The starting design is a 119-residue helical minibinder set against part of human Mucin-6 (MUC6), on a surface made mostly of loops. All structures and outcomes here are computed: prediction, not experiment, decides each verdict.

Target sequence: GHCSLEGGSFVTTFDARPYRFHGTCTYILLQSPQLPEDGALMAVYDKSGVSHSETSLVAVVYLSRQDKIVISQDEVVTNNGEAKWLPYKTRNITVFRQTSTHLQMATSFGLELVVQLRPIFQAYVTVGPQFRGQTRGLCGNFNGDTTDDFTTSMGIAEGTASLFVDSWRAGNCPAALERETDPCS

Starting sequence: SEEEKIKEIREEVKKLIYESTKLLEEAMKAGDLTAVRMLMNAIYLLLEALKTGDPEKISEALLKLSNALIEVAEKRGDPEAVELLLEAQELLRKALKTGDPELIKEAIKLIKEAAELLG

Backbone model:
């Protein structure tokens, strides 16, 4: 299964459903019982600086009980806040420079992440077949059916990307309710 | 009957999921990524357990929810909520050993009370 995070906040799910959103938050890309230690893959979005309504990917985070691996647009890789030289290895995870413009995080549990650093910071998530029907988050549920890929963190299938994306917020950011109550937002 | 008790438990779990969503939003505002991760996982497991109504799966998911709520309660400095959640966990572990659905109901009541203190 393949999920992509490309320029301008475009996402294509594991079931090939494309969507776009505007948000300045950390979001759950992927959570699954196949990830050890209750792991989650997260994406950080911020304003692009070109248009007030445009946002772009600025970091990808893998968070588990033991690790918080951050790959950011400044090309620095950290784990639990400490900068790491590449190649970087833990028991289950290896982060290495794939090419001059791409980094790769390979894992023993069927998750692979490729991050394009230049010209635009983009991410490509690949999961093995054991993840089929067992994923949640912005990358969808990987069940072969695009009609329910916008399933919220509460298990509700939505028809719009904005409600779906807001349900997967995972960091300190304005809530959807706060945006709705601010007429100037 | 046993089936009626499970149906009541399922309805109470649905209400608890709703309350947990409010606490999830508060964890997001606080920037507590660990609590958010734990709450989203617990809610997912509760939703999966509701599909079958299996009391063992419900109890296991409620234990995970209790752990997530303890994270929230500790960050807010609410020892009363922590104590309620620890008591609920003890009841759930006993429910897993005995198969007694009344212990699950009692645990849910304590978890709801803790969630209200935190909301």
């Amino acid at each position: 299964g393949h999920c992509s995070l490309e320029g301008g906040s475009f996402v294509t799910t594991f079931d090939a459903r494309p969507y776009r959103f505007h948000g300045t938050c950390t979001y759950i890309l992927l959570q699954s019982p196949q990830l050890p230690e209750d792991g989650a893959l997260m994406a950080v979005y911020d304003k692009s600086g070109v248009s007030h309504s445009e946002t772009s990917l600025v970091a990808v985070v893998y968070l588990s009980r033991q690790d918080k691996i951050v790959i950011s647009q400044d090309e620095v890789v950290t784990n639990n806040g400490e900068a790491k030289w590449l190649p970087y290895k833990t028991r289950n995870i290896t982060v290495f420079r794939q090419t001059s413009t791409h980094l790769q995080m390979a894992t023993s549990f069927g998750l692979e992440l490729v991050v394009q650093l230049r010209p635009i910071f983009q991410a490509y998530v690949t999961v093995g077949p054991q993840f089929r029907g067992q994923t949640r988050g912005l990358c969808g549920n990987f069940n072969g059916d695009t009609t329910d890929d916008f399933t919220t963190s509460m298990g509700i299938a939505e028809g719009t990307a904005s409600l779906f994306v807001d349900s997967w917020r995972a960091g300190n950011c304005p809530a959807a309710l706060e945006r709705e109550t601010d007429p100037c937002s | 009957s046993e089936e009626e008790k499970i149906k009541e438990i399922r309805e109470e779990v649905k209400k608890l999921i709703y309350e947990s969503t409010k606490l999830l939003e508060e964890a997001m505002k606080a920037g507590d990524l660990t609590a958010v991760r734990m709450l989203m996982n617990a809610i997912y497991l509760l939703l999966e357990a509701l599909k079958t109504g299996d009391p063992e799966k419900i109890s296991e998911a409620l234990l995970k929810l209790s752990n997530a709520l303890i994270e929230v309660a500790e960050k807010r400095g609410d020892p009363e909520a922590v104590e309620l959640l620890l008591e609920a966990q003890e009841l759930l572990r006993k429910a897993l050993k005995t198969g007694d659905p009344e212990l699950i109901k009692e645990a849910i009541k304590l978890i709801k009370e803790a969630a209200e203190l935190l909301g």

The binder's second helix supplies most of the interface. Its Leu33 and Val36 rest on target Ala170, its Met40 meets target Ile28, Ser153 and Trp168, and its Arg37 hydrogen-bonds to target Gln31 and Asp38. Farther along, its Tyr44 lies against target Arg136, while its Ile43 and Leu47 cover target Met154. From the first helix, Met28 reaches target Arg169 and Asn172, and from the third, Lys64 forms a salt bridge with target Asp38. Each candidate is built on and compared with the best design so far, called the parent.

For the first candidate, M28S/G31T, the predicted binding verdict is unfavorable. In the parent, binder Met28 leans on target Arg169 and pairs its backbone with that of Asn172, while Gly31, in a binder loop, grazes target Gly171 and Asn172. The variant cannot be placed with confidence, so its contacts offer no explanation, and neither replacement can be blamed alone. The starting design remains the parent.

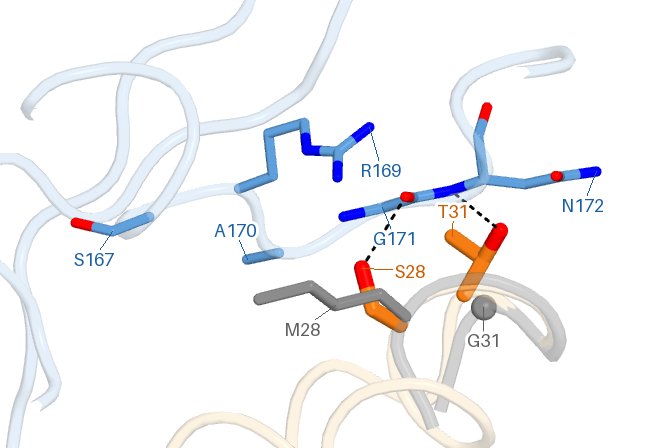
M28S/G31T near target Arg169, Gly171 and Asn172, with old side chains in gray, new ones in orange and target residues in blue. These views use one predicted model apiece and draw its polar contacts as dashes; the text goes by what most predictions agree on, which may be fewer bonds.

The modelled grip of the M28K/Y44W variant tightens greatly. Binder Lys28 keeps the backbone pairing with target Asn172, adds a hydrogen bond to the Arg169 backbone, and extends its packing to Ala170 and Gly171. Binder Trp44 lies against target Arg136, as tyrosine did, and also reaches target Ser32 and Pro33. Both an amine on a long arm and a broader ring plausibly help, though their shares cannot be separated. Both replacements are carried forward.

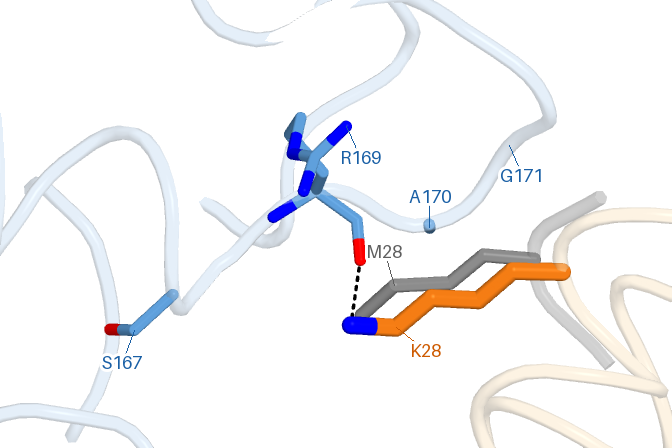
M28K beside target Ser167, Arg169, Ala170 and Gly171.

The predicted interaction between the target and the V36I variant is essentially unaffected. Either side chain at this second-helix position rests on target Ala170, so the extra carbon finds no new partner. Binder Lys28 also loses its hydrogen bond to the target Arg169 backbone, at no evident net cost. Valine stays.

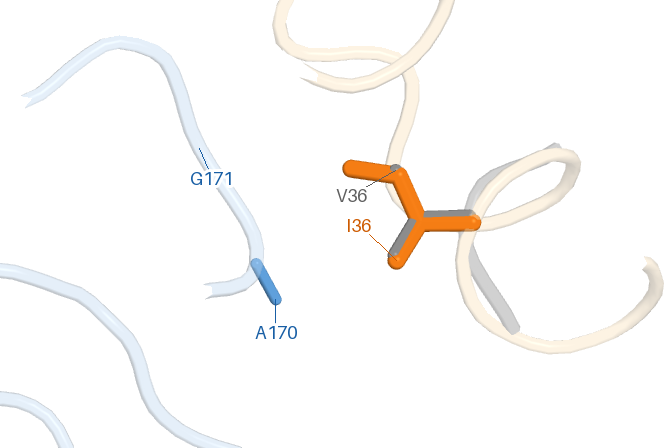
V36I with target Ala170 and Gly171.

Computed against the parent, T34Q is positive for binding. Early in the binder's second helix, Thr34 only brushes target Leu63, whereas glutamine packs against it and hydrogen-bonds to the backbone of target Ser64. The longer side chain seems to carry its polar end across a gap that threonine cannot span. Binder Asn41 and Lys64 also settle against target Asp38. This candidate becomes the parent.

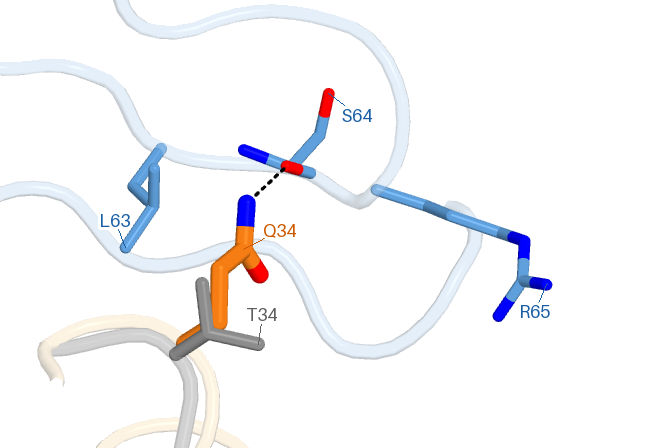
T34Q alongside target Leu63, Ser64 and Arg65.

With K28Y, the predicted verdict on binding is strongly unfavorable. Tyrosine keeps lysine's packing partners and reaches target Cys173, but it hydrogen-bonds to target Arg169 without retaining the bond to that residue's backbone. Elsewhere, despite some new contacts, binder Met40 leaves target Ile28, and binder Asn41 and Lys64 stop packing against target Asp38. The rigid ring may fit locally only by shifting the rest of the interface. Lysine is retained.

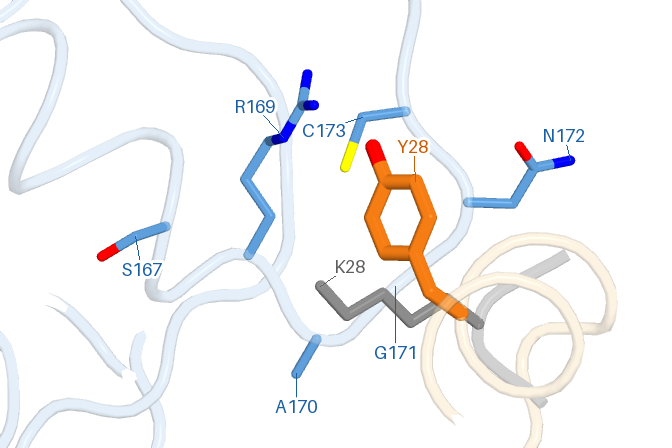
K28Y and the target stretch from Arg169 to Cys173.

The grip of the K28Q variant is expected to loosen. Glutamine preserves the hydrogen bonds to the backbones of target Arg169 and Asn172, but no longer lies along Ala170 and Gly171, and contacts elsewhere are both gained and lost. Hydrogen bonding alone is apparently insufficient here, and lysine's length or charge may matter too. The parent is unchanged.

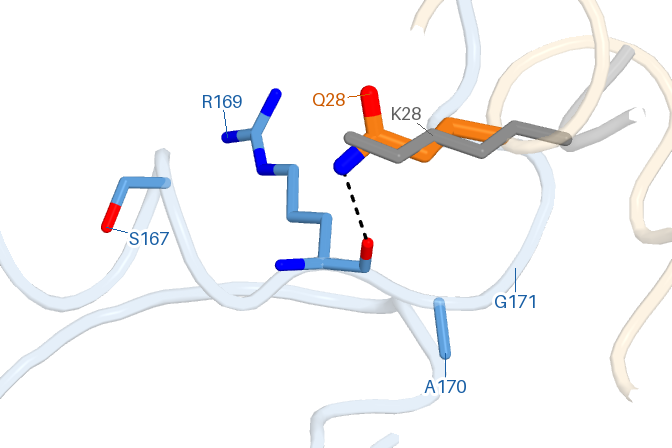
K28Q next to target Arg169, Ala170 and Gly171.

The modelled interaction of the N67M variant with the target stays about the same. Asn67, on the binder's third helix, has no steady partner, and methionine only skims target Arg65. A nonpolar chain seems to offer that charged residue little, and the replacement is set aside.

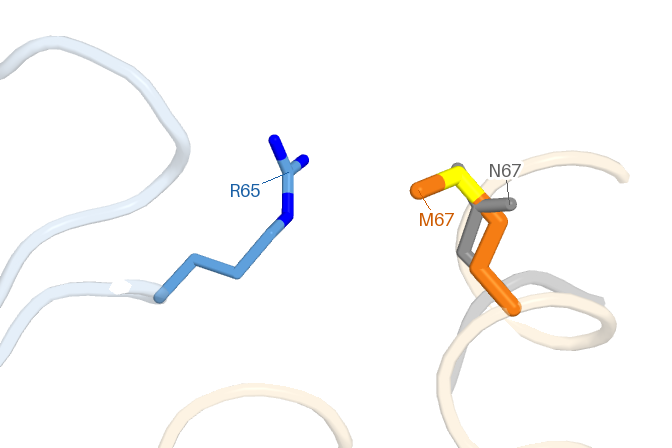
N67M opposite target Arg65.

Set against the same parent, N67E computes as slightly positive for binding. Glutamate forms a salt bridge with target Arg65, giving the unengaged position a partner. It also sits near the like charge of target Asp38, and binder Asn41 loses its hydrogen bond to that aspartate, which may explain why the gain is small. Glu67 joins the parent.

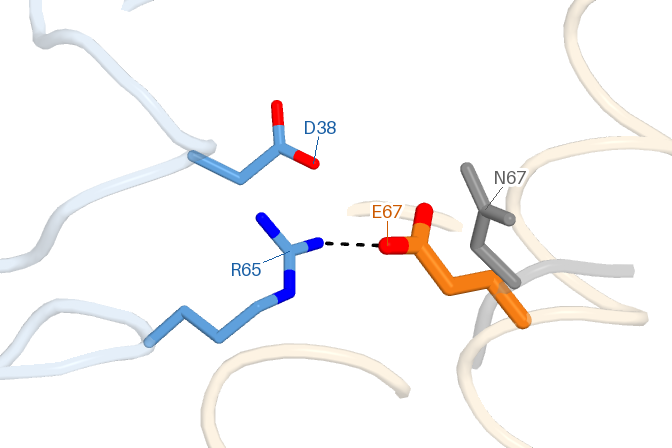
N67E with target Asp38 and Arg65.

For R37I, the computed binding verdict is unfavorable. Binder Arg37 hydrogen-bonds to the backbones of target Glu37 and Asp38 and lies against target Gly39, Ala40, Leu63 and Ser64. Isoleucine keeps only the main-chain bond to target Gln31 and the packing with Ala40 and Leu63. A short, branched hydrocarbon cannot donate arginine's side-chain hydrogen bonds, a likely cause of the decline. Binder Lys28 also loses its pairing with target Asn172. Arginine stays.

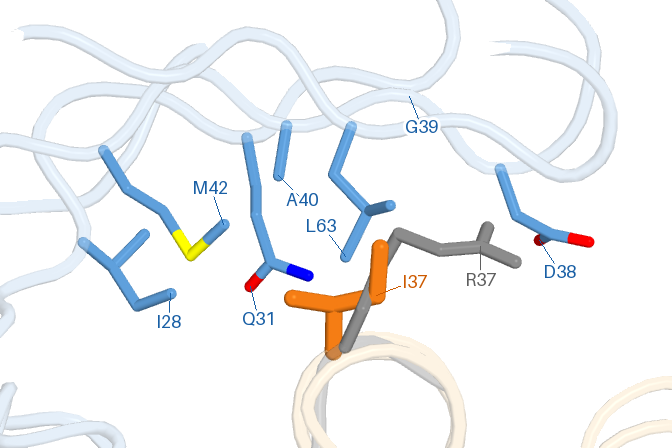
R37I among target Gln31, Asp38, Gly39, Ala40 and Leu63.

The predicted grip of the M40Y variant neither tightens nor loosens appreciably. In the parent, binder Met40 touches target Ile28 and Trp168. Tyrosine adds packing with target Ser153 and Arg169, plus hydrogen bonds to the Ser167 and Arg169 backbones. Losses elsewhere may cancel these gains: binder Lys28 gives up its pairing with target Asn172, and binder Leu33 and Ile43 leave target Ala170 and Met154, respectively. The candidate is not carried forward.

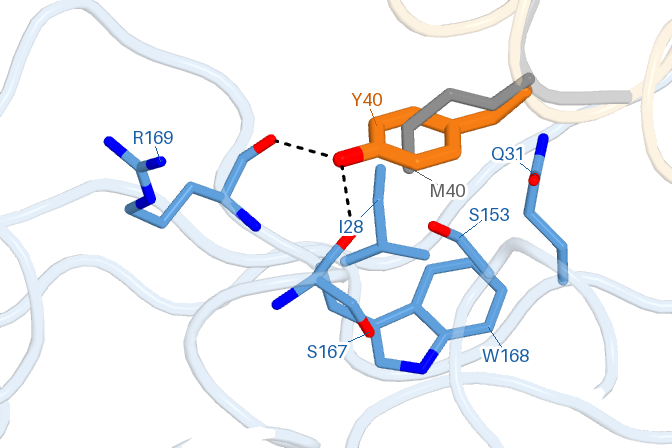
M40Y amid target Ile28, Ser153, Ser167, Trp168 and Arg169.

The computed interaction between the target and the N41Q variant suffers. On the binder's second helix, Asn41 packs against target Asp38 and hydrogen-bonds to Arg136, while glutamine makes only glancing contact with target Gln31 and Asp38. Binder Trp44 also trades target Thr151 and Ser153 for Ser32 and Pro33. Since the amide is unchanged, the added methylene probably carries it out of position. Asparagine is kept.

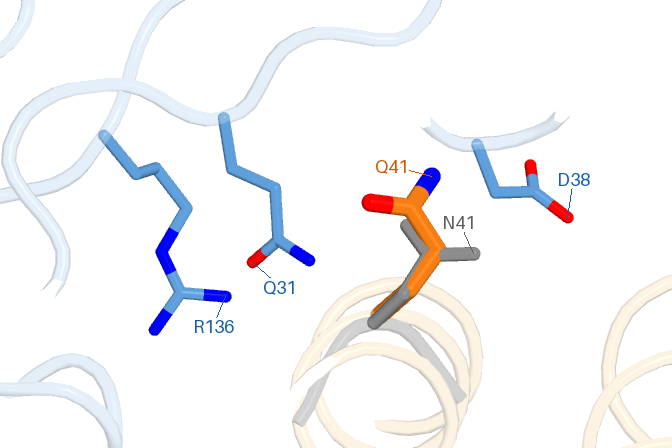
N41Q near target Gln31, Asp38 and Arg136.

Compared with the parent, M40F is predicted to be slightly positive for binding. Phenylalanine keeps methionine's contacts with target Ile28 and Trp168 and adds Ser153, Arg169 and Ala170. Binder Asn41 regains its hydrogen bond to target Asp38, although binder Ile43 leaves target Met154 and binder Arg37 nears the like charge of target Arg65. Unlike tyrosine, this ring spares the backbone pairing at binder Lys28, perhaps because it has no hydroxyl to accommodate. This candidate becomes the parent.

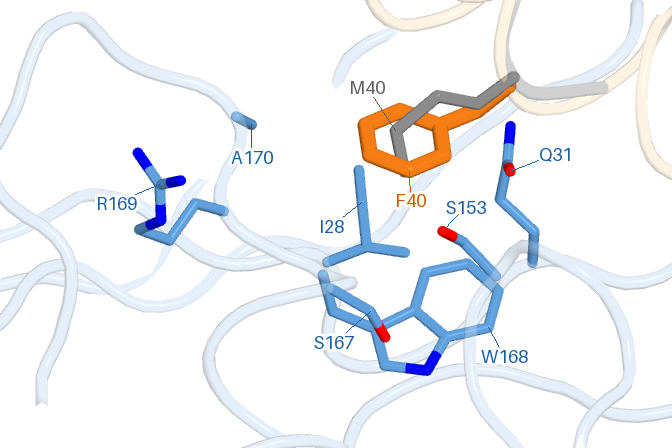
M40F amid target Ile28, Ser153, Trp168, Arg169 and Ala170.

Turning to W44D, the modelled binding verdict is unfavorable. Binder Trp44 spreads across target Arg136, Thr151, Ser153, Gly155 and Trp168. Aspartate retains only Arg136, with which it forms a salt bridge, and binder Asn41 loses its hydrogen bond to that arginine. The charge pair appears to be a poor exchange for broad aromatic coverage, and tryptophan remains.

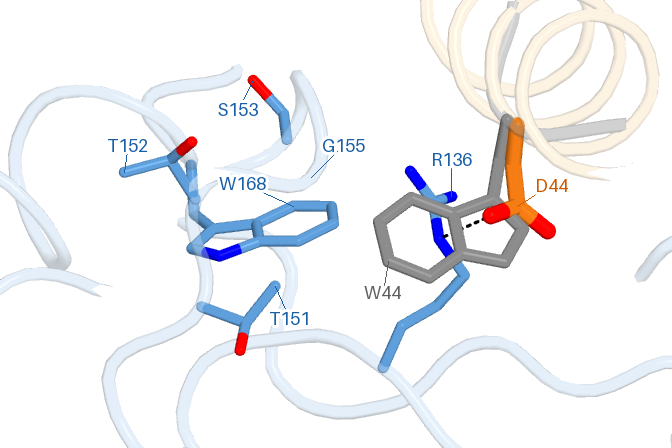
W44D facing target Arg136, Thr151, Ser153, Gly155 and Trp168.

The grip of the R37S/F40Y variant is predicted to loosen. Binder Ser37 hydrogen-bonds to target Gln31 but gives up arginine's packing and its bonds to the target Glu37 and Asp38 backbones. Binder Tyr40 again bonds to the backbones of target Ser167 and Arg169, while losing phenylalanine's contact with Ala170. The earlier single replacements suggest that removing arginine is costly, but this pair does not divide the blame. Neither is kept.

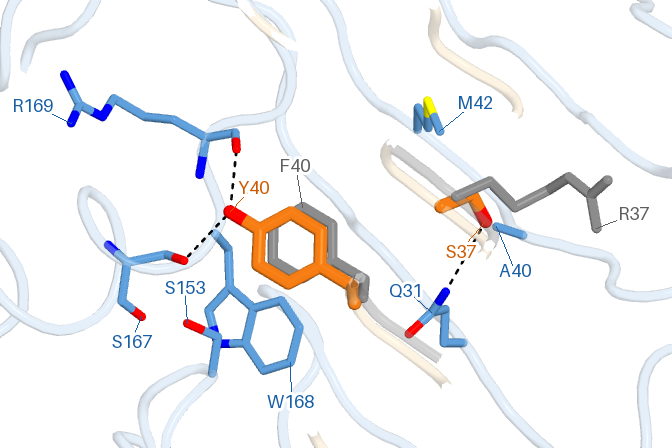
R37S/F40Y with target Gln31, Ala40, Ser167, Trp168 and Arg169.

The best design of the series is therefore M28K/T34Q/M40F/Y44W/N67E. It ranks far above the start in predicted binding, and its interface is modelled with confidence.

Final sequence: SEEEKIKEIREEVKKLIYESTKLLEEAKKAGDLQAVRMLFNAIWLLLEALKTGDPEKISEALLKLSEALIEVAEKRGDPEAVELLLEAQELLRKALKTGDPELIKEAIKLIKEAAELLG

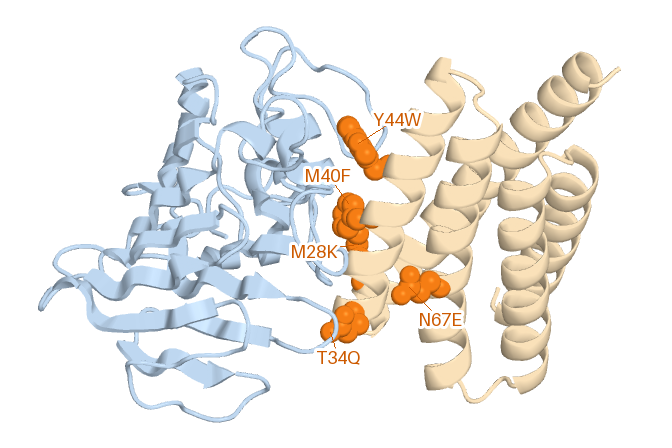
The whole final complex, with the target in pale blue, the binder in pale orange and side chains that differ from the start as orange spheres.

Against this face of MUC6, the predictions favor a helix that combines aromatic packing with polar side chains able to reach the target's backbone. Binder position 44 suits a broad tryptophan over target Arg136 and the loop around Ser153, and position 40 slightly prefers phenylalanine against target Ile28 and Trp168. On the same helix, the favored polar residues are Arg37 for the target Glu37 and Asp38 backbones, Gln34 for target Leu63 and Ser64, and the short amide of Asn41 for target Asp38 and Arg136. The flanking helices contribute a slender Lys28 along target Arg169 to Asn172 and, more modestly, Glu67 opposite target Arg65. The predictions disfavor tyrosine or glutamine at binder position 28, shorter substitutes for arginine at 37, a longer amide at 41 and aspartate at 44. They also give little reward to new local contacts that displace established ones elsewhere.